The starting design is a nanobody modelled against a BON domain-containing protein from a Gammaproteobacteria bacterium, where it sits across a helix and the neighbouring strand. The effects I describe come from structure prediction: both structures and outcomes are computed, and real binding may differ.

Target: MVGSEGRTIGEYTDDRGIHTIVKVRLIKEASILARRINVDVHKGVVTLYGRVRSESERRRAKELVVTVKGVTTVEDRLLVRP

Starting nanobody: QVKLEESGGGLVQAGGSLRLSCAASERGVVPIIMAWFRQAPGAEREFVAVIRLYEGSTYYADSVKGRFTISRDNAKVTVYLQMNNLKREDTAVYFCAVMVRNTDDYTVENVDYWGQGTQVTVSS

Predicted structure:
């Protein structure tokens, strides 16, 4: 429930749920080294940053995130470092 | 900001084919949906075809179904519009469009970034 702090109950809870789902998907994906990828979620906007080993890993990470229910936009700040 | 580079327009005889391409920038805000719209002189810009870049699902205006195919390059943020059996009424400026918000509503108002447009002219 939104208290006097000015945020909606769904907005904050949804971001934590999205973050958890994204982290789990990245961890389970064999082609992704999840420990090098950081995820921020704010109002359905997911920012990916850190390092991936290839362009194909970068694309796979984005694919896993874009398909998560509740994600509205994705910001790709990943660096390719083999 | 998403940058768009369109190509492939030109003059073609009725019944002929053209292939348009549009490349979007790969850093920063991630394009989620890419589409083609078109605008004939004196007309409003109208939807032609759309592809959801990561799901791969497509949708077409009734006027182009069976003749036009939208596709994507698996390795890059690039889409193509294969236009077959072209008709004079297909003459228009074709615009690449990008949406960075996840929506099922493929209208002009929901487009976040537009290309400059490429002219397609179909002669008799």
């Amino acid at each position: 429930m939104v208290g006097s702090e000015g945020r909606t109950i769904g907005e904050y809870t949804d971001d934590r749920g999205i973050h958890t789902i994204v982290k789990v998907r990245l961890i389970k994906e064999a082609s992704i080294l999840a420990r090098r990828i950081n995820v921020d979620v704010h109002k359905g906007v997911v920012t990916l940053y850190g390092r991936v080993r290839s362009e194909s890993e970068r694309r796979r990470a984005k694919e896993l995130v874009v398909t998560v229910k509740g994600v509205t936009t994705v910001e790709d700040r990943l660096l390719v470092r083999p | 900001q998403v940058k768009l580079e369109e190509s492939g327009g030109g003059l073609v005889q009725a019944g002929g084919s053209l292939r348009l391409s549009c490349a979007a920038s790969e850093r920063g805000v991630v394009p989620i949906i890419m589409a083609w719209f078109r605008q004939a002189p004196g007309a409003e810009r109208e939807f032609v075809a759309v592809i959801r870049l990561y799901e791969g699902s497509t949708y077409y205006a009734d006027s182009v179904k069976g003749r036009f195919t939208i596709s994507r390059d698996n390795a890059k943020v690039t889409v193509y519009l294969q236009m077959n059996n072209l008709k004079r009424e297909d003459t228009a400026v074709y615009f690449c469009a990008v949406m960075v918000r996840n929506t099922d509503d493929y209208t002009v108002e929901n487009v976040d970034y537009w290309g400059q447009g490429t002219q397609v002219t179909v002669s008799s």

Numbering runs sequentially along each chain, with no antibody scheme applied. CDR1 lies along the target's strand, with the binder's Gly28 and Val30 making backbone hydrogen bonds to the target's Asp76 and Val74. In CDR3, Asn102 pairs similarly with the target's Thr72. The binder's Ile32, Tyr54 and Glu55 rest on the helix, around the target's Val66. From the framework, Asn74 hydrogen-bonds through its backbone to the target's Arg59, and the binder's Arg72 sits near that same positive charge. Each trial edits the working design, meaning the best one so far.

The first trial combines G28L and N102H, at the binder positions whose backbones pair with the target's Asp76 and Thr72. The pair is predicted to be strongly detrimental to binding. No reliable pose emerges, so there are no new contacts to inspect. Backbone bonds need no particular side chain in principle, but a replacement may change how the loop presents them. I can't tell which edit is responsible.

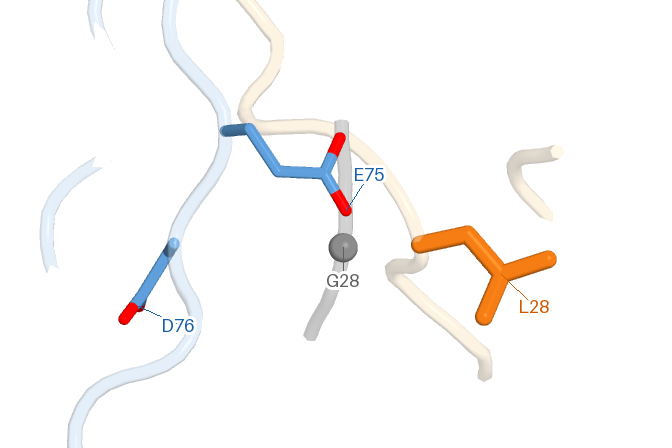
G28L laid onto the earlier pose near the target's Glu75 and Asp76, with the old side chain gray, the new one orange and target residues blue. Throughout, dashed lines are the polar contacts of just the one model drawn; the text goes by what most predictions agree on, which may be fewer bonds.

Next come G28F and L53I. The binder's Gly28 pairs with the target's Asp76, while Leu53 in CDR2 only grazes the target's Arg59. Swapping these in is expected to leave a much weaker binder, and the model cannot place it with confidence. Phenylalanine may suit this polar stretch poorly, or isoleucine, which branches close to the backbone, may disturb CDR2.

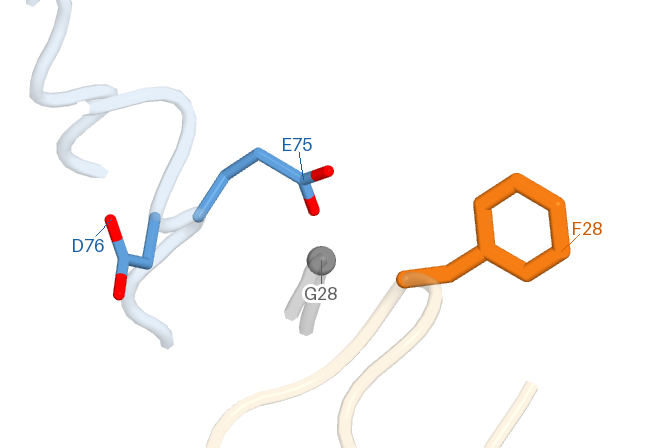
G28F overlaid on the earlier pose, beside the target's Glu75 and Asp76.

V100A and R101K change CDR3 residues that only brush the target's Thr72 and Thr73. Predicted binding goes sharply down, with no dependable pose. Such light contacts don't explain the loss, though these residues could help position the binder's adjacent Asn102. The starting sequence remains the working design.

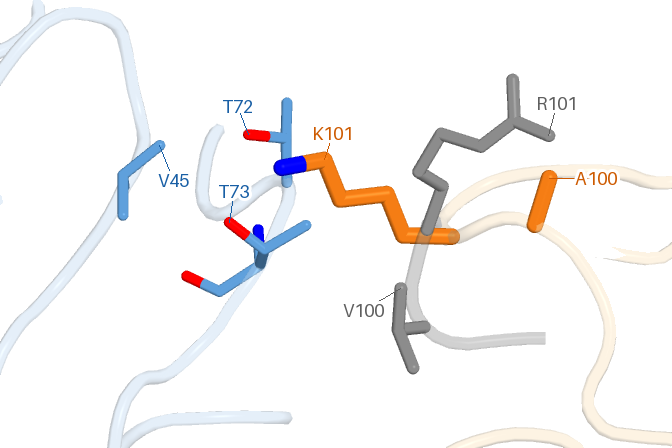
V100A and R101K on the earlier pose, with the target's Val45, Thr72 and Thr73.

G28H and V29L sit side by side in CDR1, where Gly28 pairs with the target's Asp76 and the backbone of Val29 hydrogen-bonds to the target's Glu75. For predicted binding, the combination is highly beneficial, and it becomes the working design. His28 keeps the backbone pairing, adds a hydrogen bond to the backbone of Asp76 and packs against the target's Arg77. Leu29 gives up the Glu75 bond and touches the strand only lightly.

Other contacts shift too. The binder's Glu26 leaves the target's Glu55 and Arg58 and forms a salt bridge with the target's Lys62, though this brings it near the negative Asp76. The binder's Asn102 gains a hydrogen bond to the backbone of the target's Val71. Histidine plausibly suits this edge because its ring can both pack and hydrogen-bond, but the gain belongs to the two edits together.

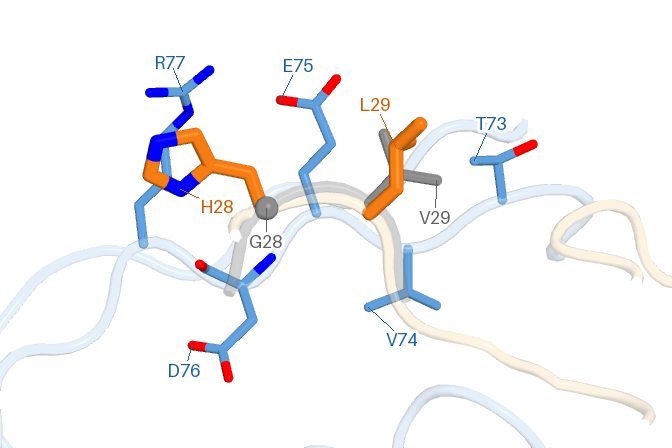
G28H and V29L alongside the target's Thr73, Val74, Glu75, Asp76 and Arg77.

The following trial makes H28E and V30I. His28 holds the target's Asp76 and Arg77, while Val30 pairs with the target's Val74 and packs on it, Lys62 and Asp76. With these swaps the nanobody is predicted to bind far more weakly, and no convincing pose appears. Glutamate would put a negative charge beside Asp76, and isoleucine could crowd the space between helix and strand. Either might be enough.

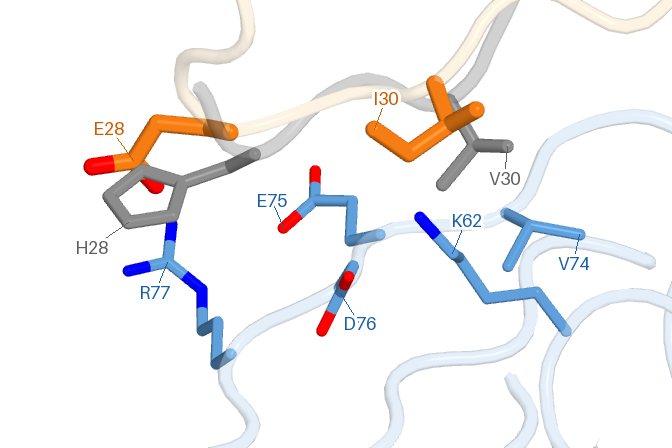
H28E and V30I on the earlier pose, facing the target's Lys62 and Val74 through Arg77.

E26W and Y54D replace the glutamate that bridges to the target's Lys62 and the tyrosine that lies across the target's Lys62, Glu63 and Val66. The computed direction for binding is steeply downward, and the placement becomes uncertain. Tryptophan cannot make the salt bridge, and aspartate trades a broad ring for a small negative group near Glu63, so both are plausible causes.

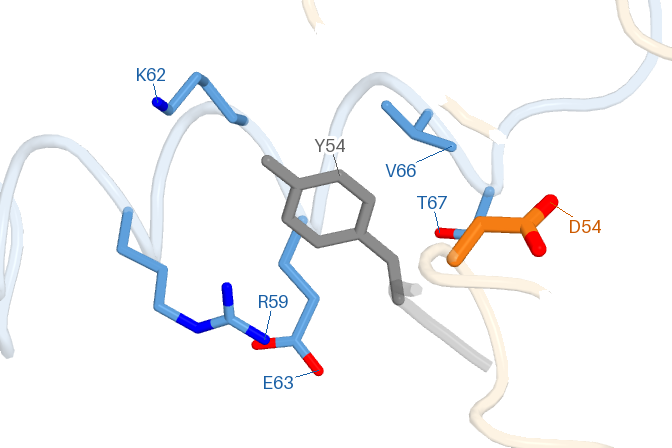
Y54D overlaid on the earlier pose, against the target's Arg59, Lys62, Glu63, Val66 and Thr67.

E26W is then paired with R27F. Alongside Glu26 and its bridge to the target's Lys62, the binder's Arg27 makes only glancing contact with the target's Asp76. The model finds this pair very harmful to binding and settles on no pose. Tyr54 is intact this time, which suggests that putting aromatics in place of these CDR1 charges is trouble enough on a charged patch of the target.

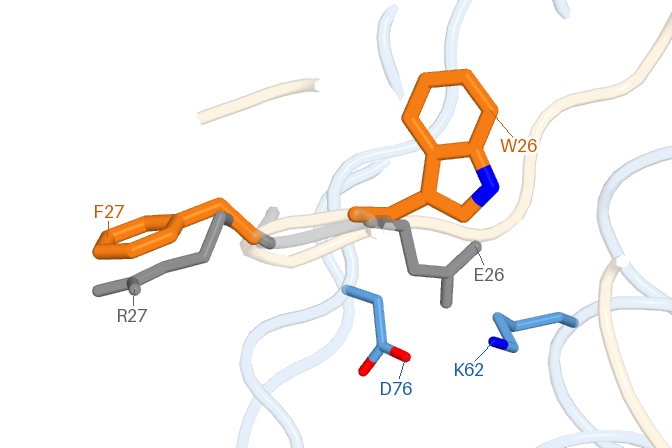
E26W and R27F on the earlier pose, near the target's Lys62 and Asp76.

I32N and N102M follow. Ile32 packs on the target's Val66, and Asn102 hydrogen-bonds to the backbones of the target's Val71 and Thr72 while packing on the latter. The swaps are expected to give a far weaker binder, again without a trustworthy pose. A polar amide now faces the valine, and a greasy side chain faces polar backbone, so I suspect a mismatch at one site or both.

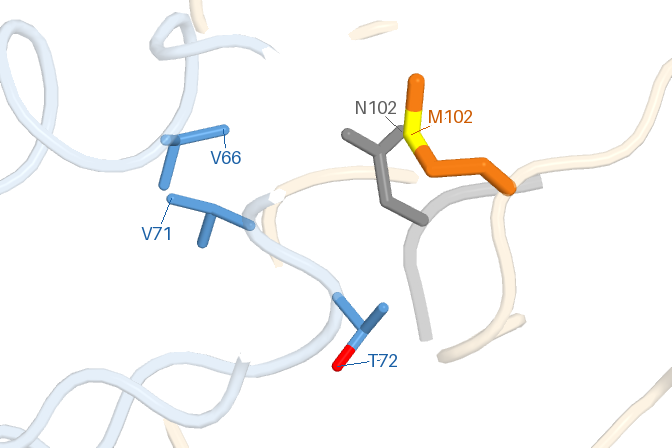
N102M laid onto the earlier pose, by the target's Val66, Val71 and Thr72.

V30P and N102K alter the residues that pair with the target's Val74 and Thr72, with Val30 also packing on the target's Lys62 and Asp76. Predicted binding falls a long way. Here there is a pose to read: Lys102 keeps the Thr72 pairing, packs on the target's Val66 and hydrogen-bonds to the backbones of the target's Val66, Val68 and Val71. Pro30, however, retains only its packing on Asp76. Proline has no backbone NH to donate, so the lost Val74 pairing is the likelier cause, and the lysine's new bonds do not rescue the variant.

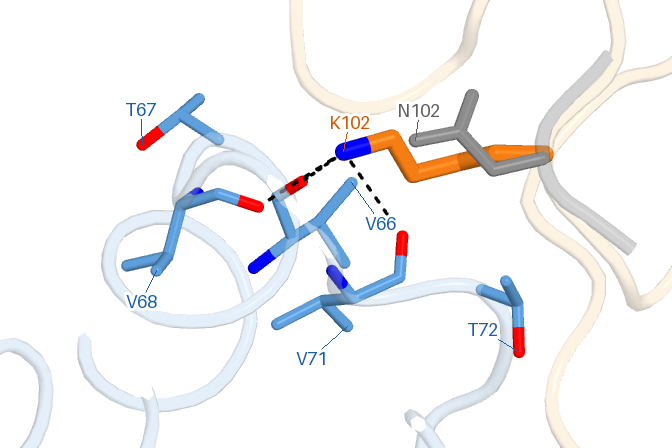
N102K with the target's Val66, Thr67, Val68, Val71 and Thr72.

L53N and Y54L both fall in CDR2. Leu53 has no stable target contact in the working design, whereas Tyr54 covers the target's Lys62, Glu63 and Val66. The predicted effect on binding is severely detrimental, and no pose is well supported. Leucine may be unable to cover the helix as a tyrosine ring does, although asparagine at the preceding position could also unsettle the loop.

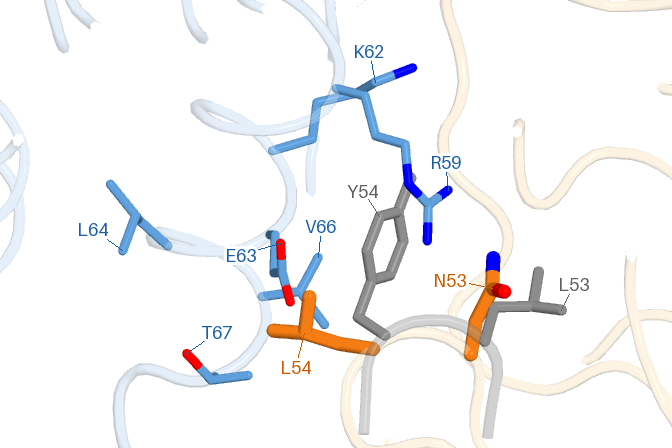
L53N and Y54L on the earlier pose, opposite the target's helix between Arg59 and Thr67.

S57N and V100T involve a CDR2 serine with no lasting target contact and the CDR3 valine that skims the target's Thr72 and Thr73. Swapping them in is predicted to make a stronger binder, and this becomes the working design. Asn57 still stays clear of the target, and Thr100 touches it as lightly as valine did. Elsewhere, the backbone of the binder's Leu53 gains a hydrogen bond to the target's Arg59, while Asn102 loses its bond to the target's Val71. The edited residues' contacts don't account for the improvement, which may reflect a small adjustment of the loops.

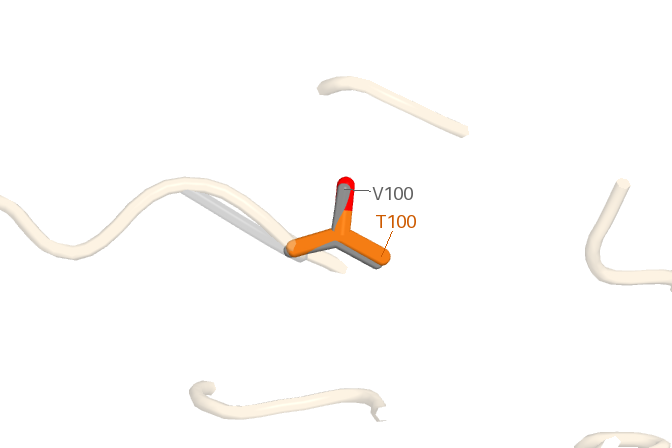
V100T, with no target residue near enough to be drawn.

The next edits are I32P and R101A. Ile32 rests on the target's Val66, and Arg101 lightly meets the target's Thr72 and Thr73. The expected trend in binding is sharply downward, with no clear docking. Proline could both reduce the hydrophobic contact and distort the end of CDR1, but the loss of the arginine may matter as well.

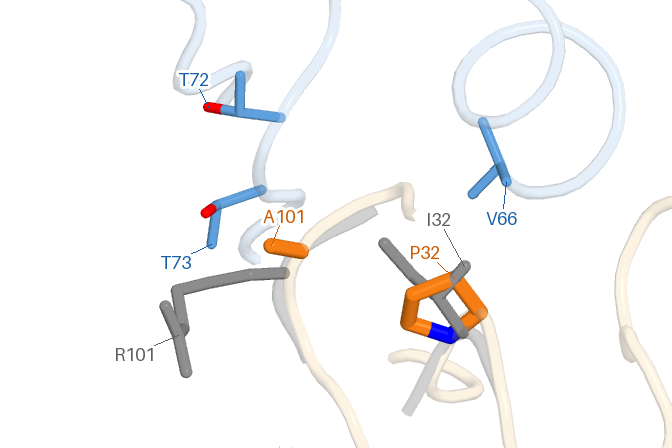
I32P and R101A overlaid on the earlier pose, with the target's Val66, Thr72 and Thr73.

L53M and R101K replace the leucine whose backbone now bonds to the target's Arg59 and the arginine at the fringe of the target's Thr72 and Thr73. In the prediction they are very detrimental to binding, and the pose is unresolved. Both edits are chemically mild, and the contacts offer little explanation. R101K has now appeared in two failing pairs, which raises the possibility that positive charge alone is insufficient there.

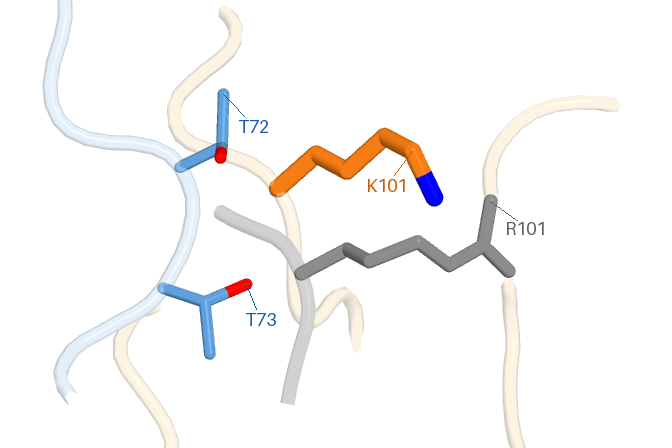
R101K beside the target's Thr72 and Thr73.

E26D and R27G shorten the side chain that bridges to the target's Lys62 and remove the one that grazes the target's Asp76. The resulting nanobody is predicted to be a much weaker binder. Neither new residue holds a steady contact. The binder's Leu53 and Tyr54 also lose touch with the target's Arg59, and the framework Arg72 is no longer near it. Aspartate may be too short to reach Lys62, and glycine may loosen the loop enough to shift the whole binder.

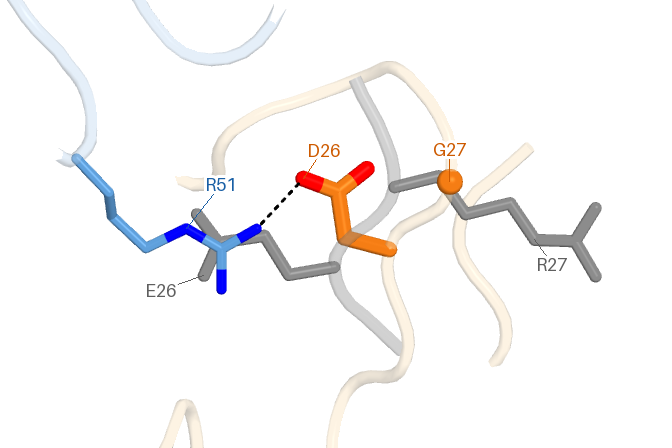
E26D and R27G, with the old binder laid onto the new pose and the target's Arg51 drawn.

Another CDR2 trial combines L53I and Y54K. The backbone of Leu53 bonds to the target's Arg59, and Tyr54 packs on the target's Arg59, Lys62, Glu63 and Val66. Modelled binding drops steeply, and no credible pose results. Lysine loses the ring and brings a positive charge toward Arg59 and Lys62, which nearby Glu63 may not offset. L53I could contribute too.

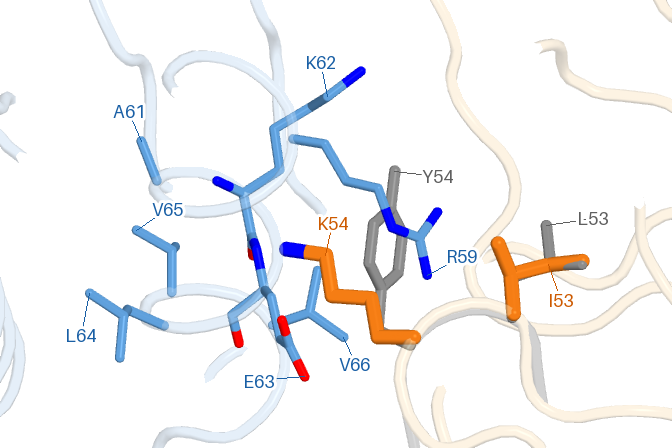
L53I and Y54K on the earlier pose, along the target's helix between Arg59 and Val66.

Y54Q and T100R change that same helix-covering tyrosine and the threonine that brushes the target's Thr72 and Thr73. Together they are computed to be strongly unfavorable for binding, leaving the placement in doubt. Acidic, aliphatic, basic and neutral polar replacements for Tyr54 have now all fared badly. I infer that the ring matters, although each came with another edit, here a much bulkier residue in CDR3.

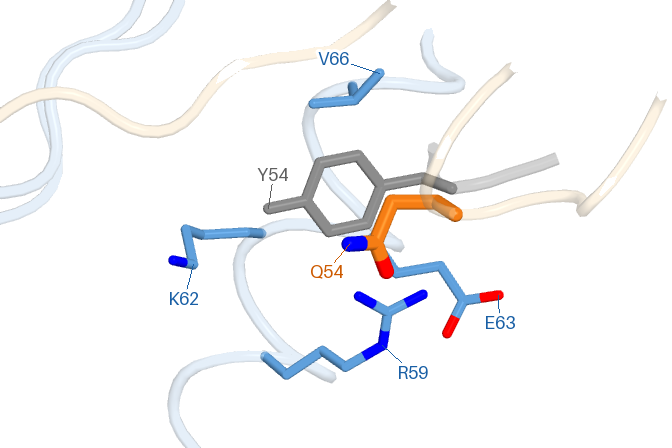
Y54Q overlaid on the earlier pose, facing the target's Arg59, Lys62, Glu63 and Val66.

L29P and E55G affect a leucine in light contact with the target's Thr73, Val74 and Glu75, and the binder's glutamate that packs on the target's Thr67. These swaps are expected to weaken binding greatly. Pro29 touches the strand much as leucine did, but its neighbour His28 loses its hydrogen bonds to the target's Asp76. Gly55 gives up Thr67 and just reaches the target's Glu63. The binder's Asn102 gains a bond to the backbone of the target's Val66, and Glu26 moves away from Asp76, yet neither compensates. Proline probably bends CDR1 out of its pairing geometry, with the lost Thr67 packing a possible further cost.

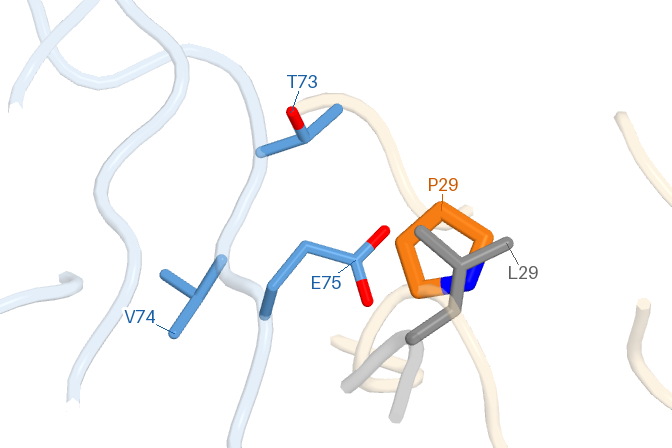
L29P next to the target's Thr73, Val74 and Glu75.

V30P is tried with R101S. Val30 pairs with the target's Val74 and packs on it, Lys62, Glu75 and Asp76, while Arg101 is marginal to the target's Thr72 and Thr73. The predicted direction for binding is far downward, and the model offers no firm pose. This fits proline interrupting the strand pairing, although every variant lacking Arg101 has also done poorly.

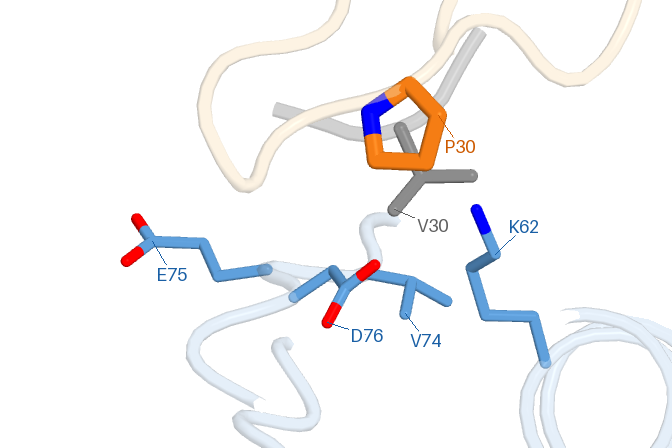
V30P laid onto the earlier pose, with the target's Lys62, Val74, Glu75 and Asp76.

H28G and L53I replace the histidine that engages the target's Asp76 and Arg77 and the leucine whose backbone bonds to the target's Arg59. The pair is predicted to be heavily detrimental to binding, with no reliable pose. Restoring glycine removes the ring and whatever contacts it supplies. Still, the starting design docks with glycine there, and L53I has failed in each of its pairings, so this does not isolate the histidine's value.

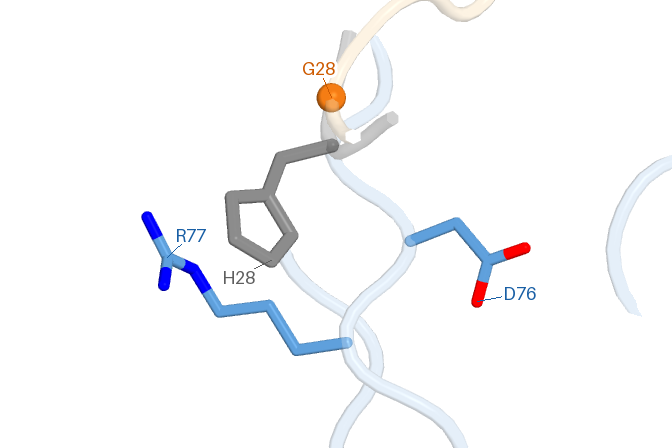
H28G on the earlier pose, beside the target's Asp76 and Arg77.

The best design overall carries G28H, V29L, S57N and V100T. It is predicted to bind far better than the start, and its interface is modelled with confidence.

Final nanobody: QVKLEESGGGLVQAGGSLRLSCAASERHLVPIIMAWFRQAPGAEREFVAVIRLYEGNTYYADSVKGRFTISRDNAKVTVYLQMNNLKREDTAVYFCAVMTRNTDDYTVENVDYWGQGTQVTVSS

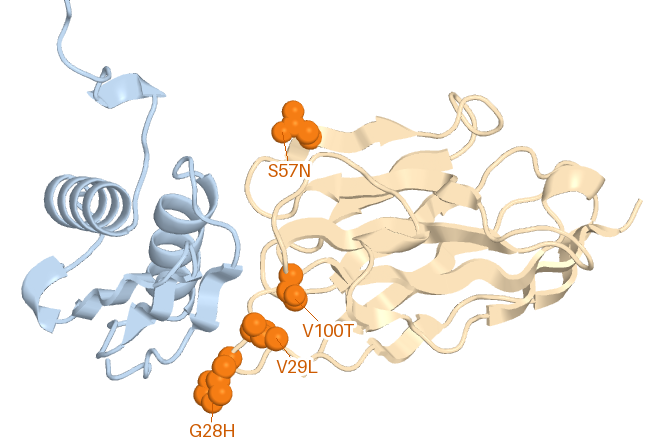
The whole final complex, with the target pale blue, the binder pale orange and the side chains that differ from the start as orange spheres.

For this target, the predictions favor a binder that pairs with the strand while covering the adjacent helix, though the paired edits make each individual preference an inference. Binder positions 28, 30 and 102 supply the backbone pairing with the target's Asp76, Val74 and Thr72. The favored side chains are histidine at 28, able to pack on the target's Arg77, a compact valine at 30 and asparagine at 102. On the helix, the binder does best with a hydrophobic isoleucine at 32 against the target's Val66, a tyrosine ring at 54 spanning the target's Arg59 to Val66, and a glutamate at 26 long enough to reach the target's Lys62. The binder's Glu55 adds packing on the target's Thr67.

The predictions argue against proline in the CDR1 contact segment, aromatics in place of the charges at 26 and 27, and loss of the ring at 54. They also favor keeping the binder's Leu53 and Arg101, whose side chains appear to do little at the interface but are never replaced successfully. Modest polar changes at binder positions 57 and 100 are favored as a pair.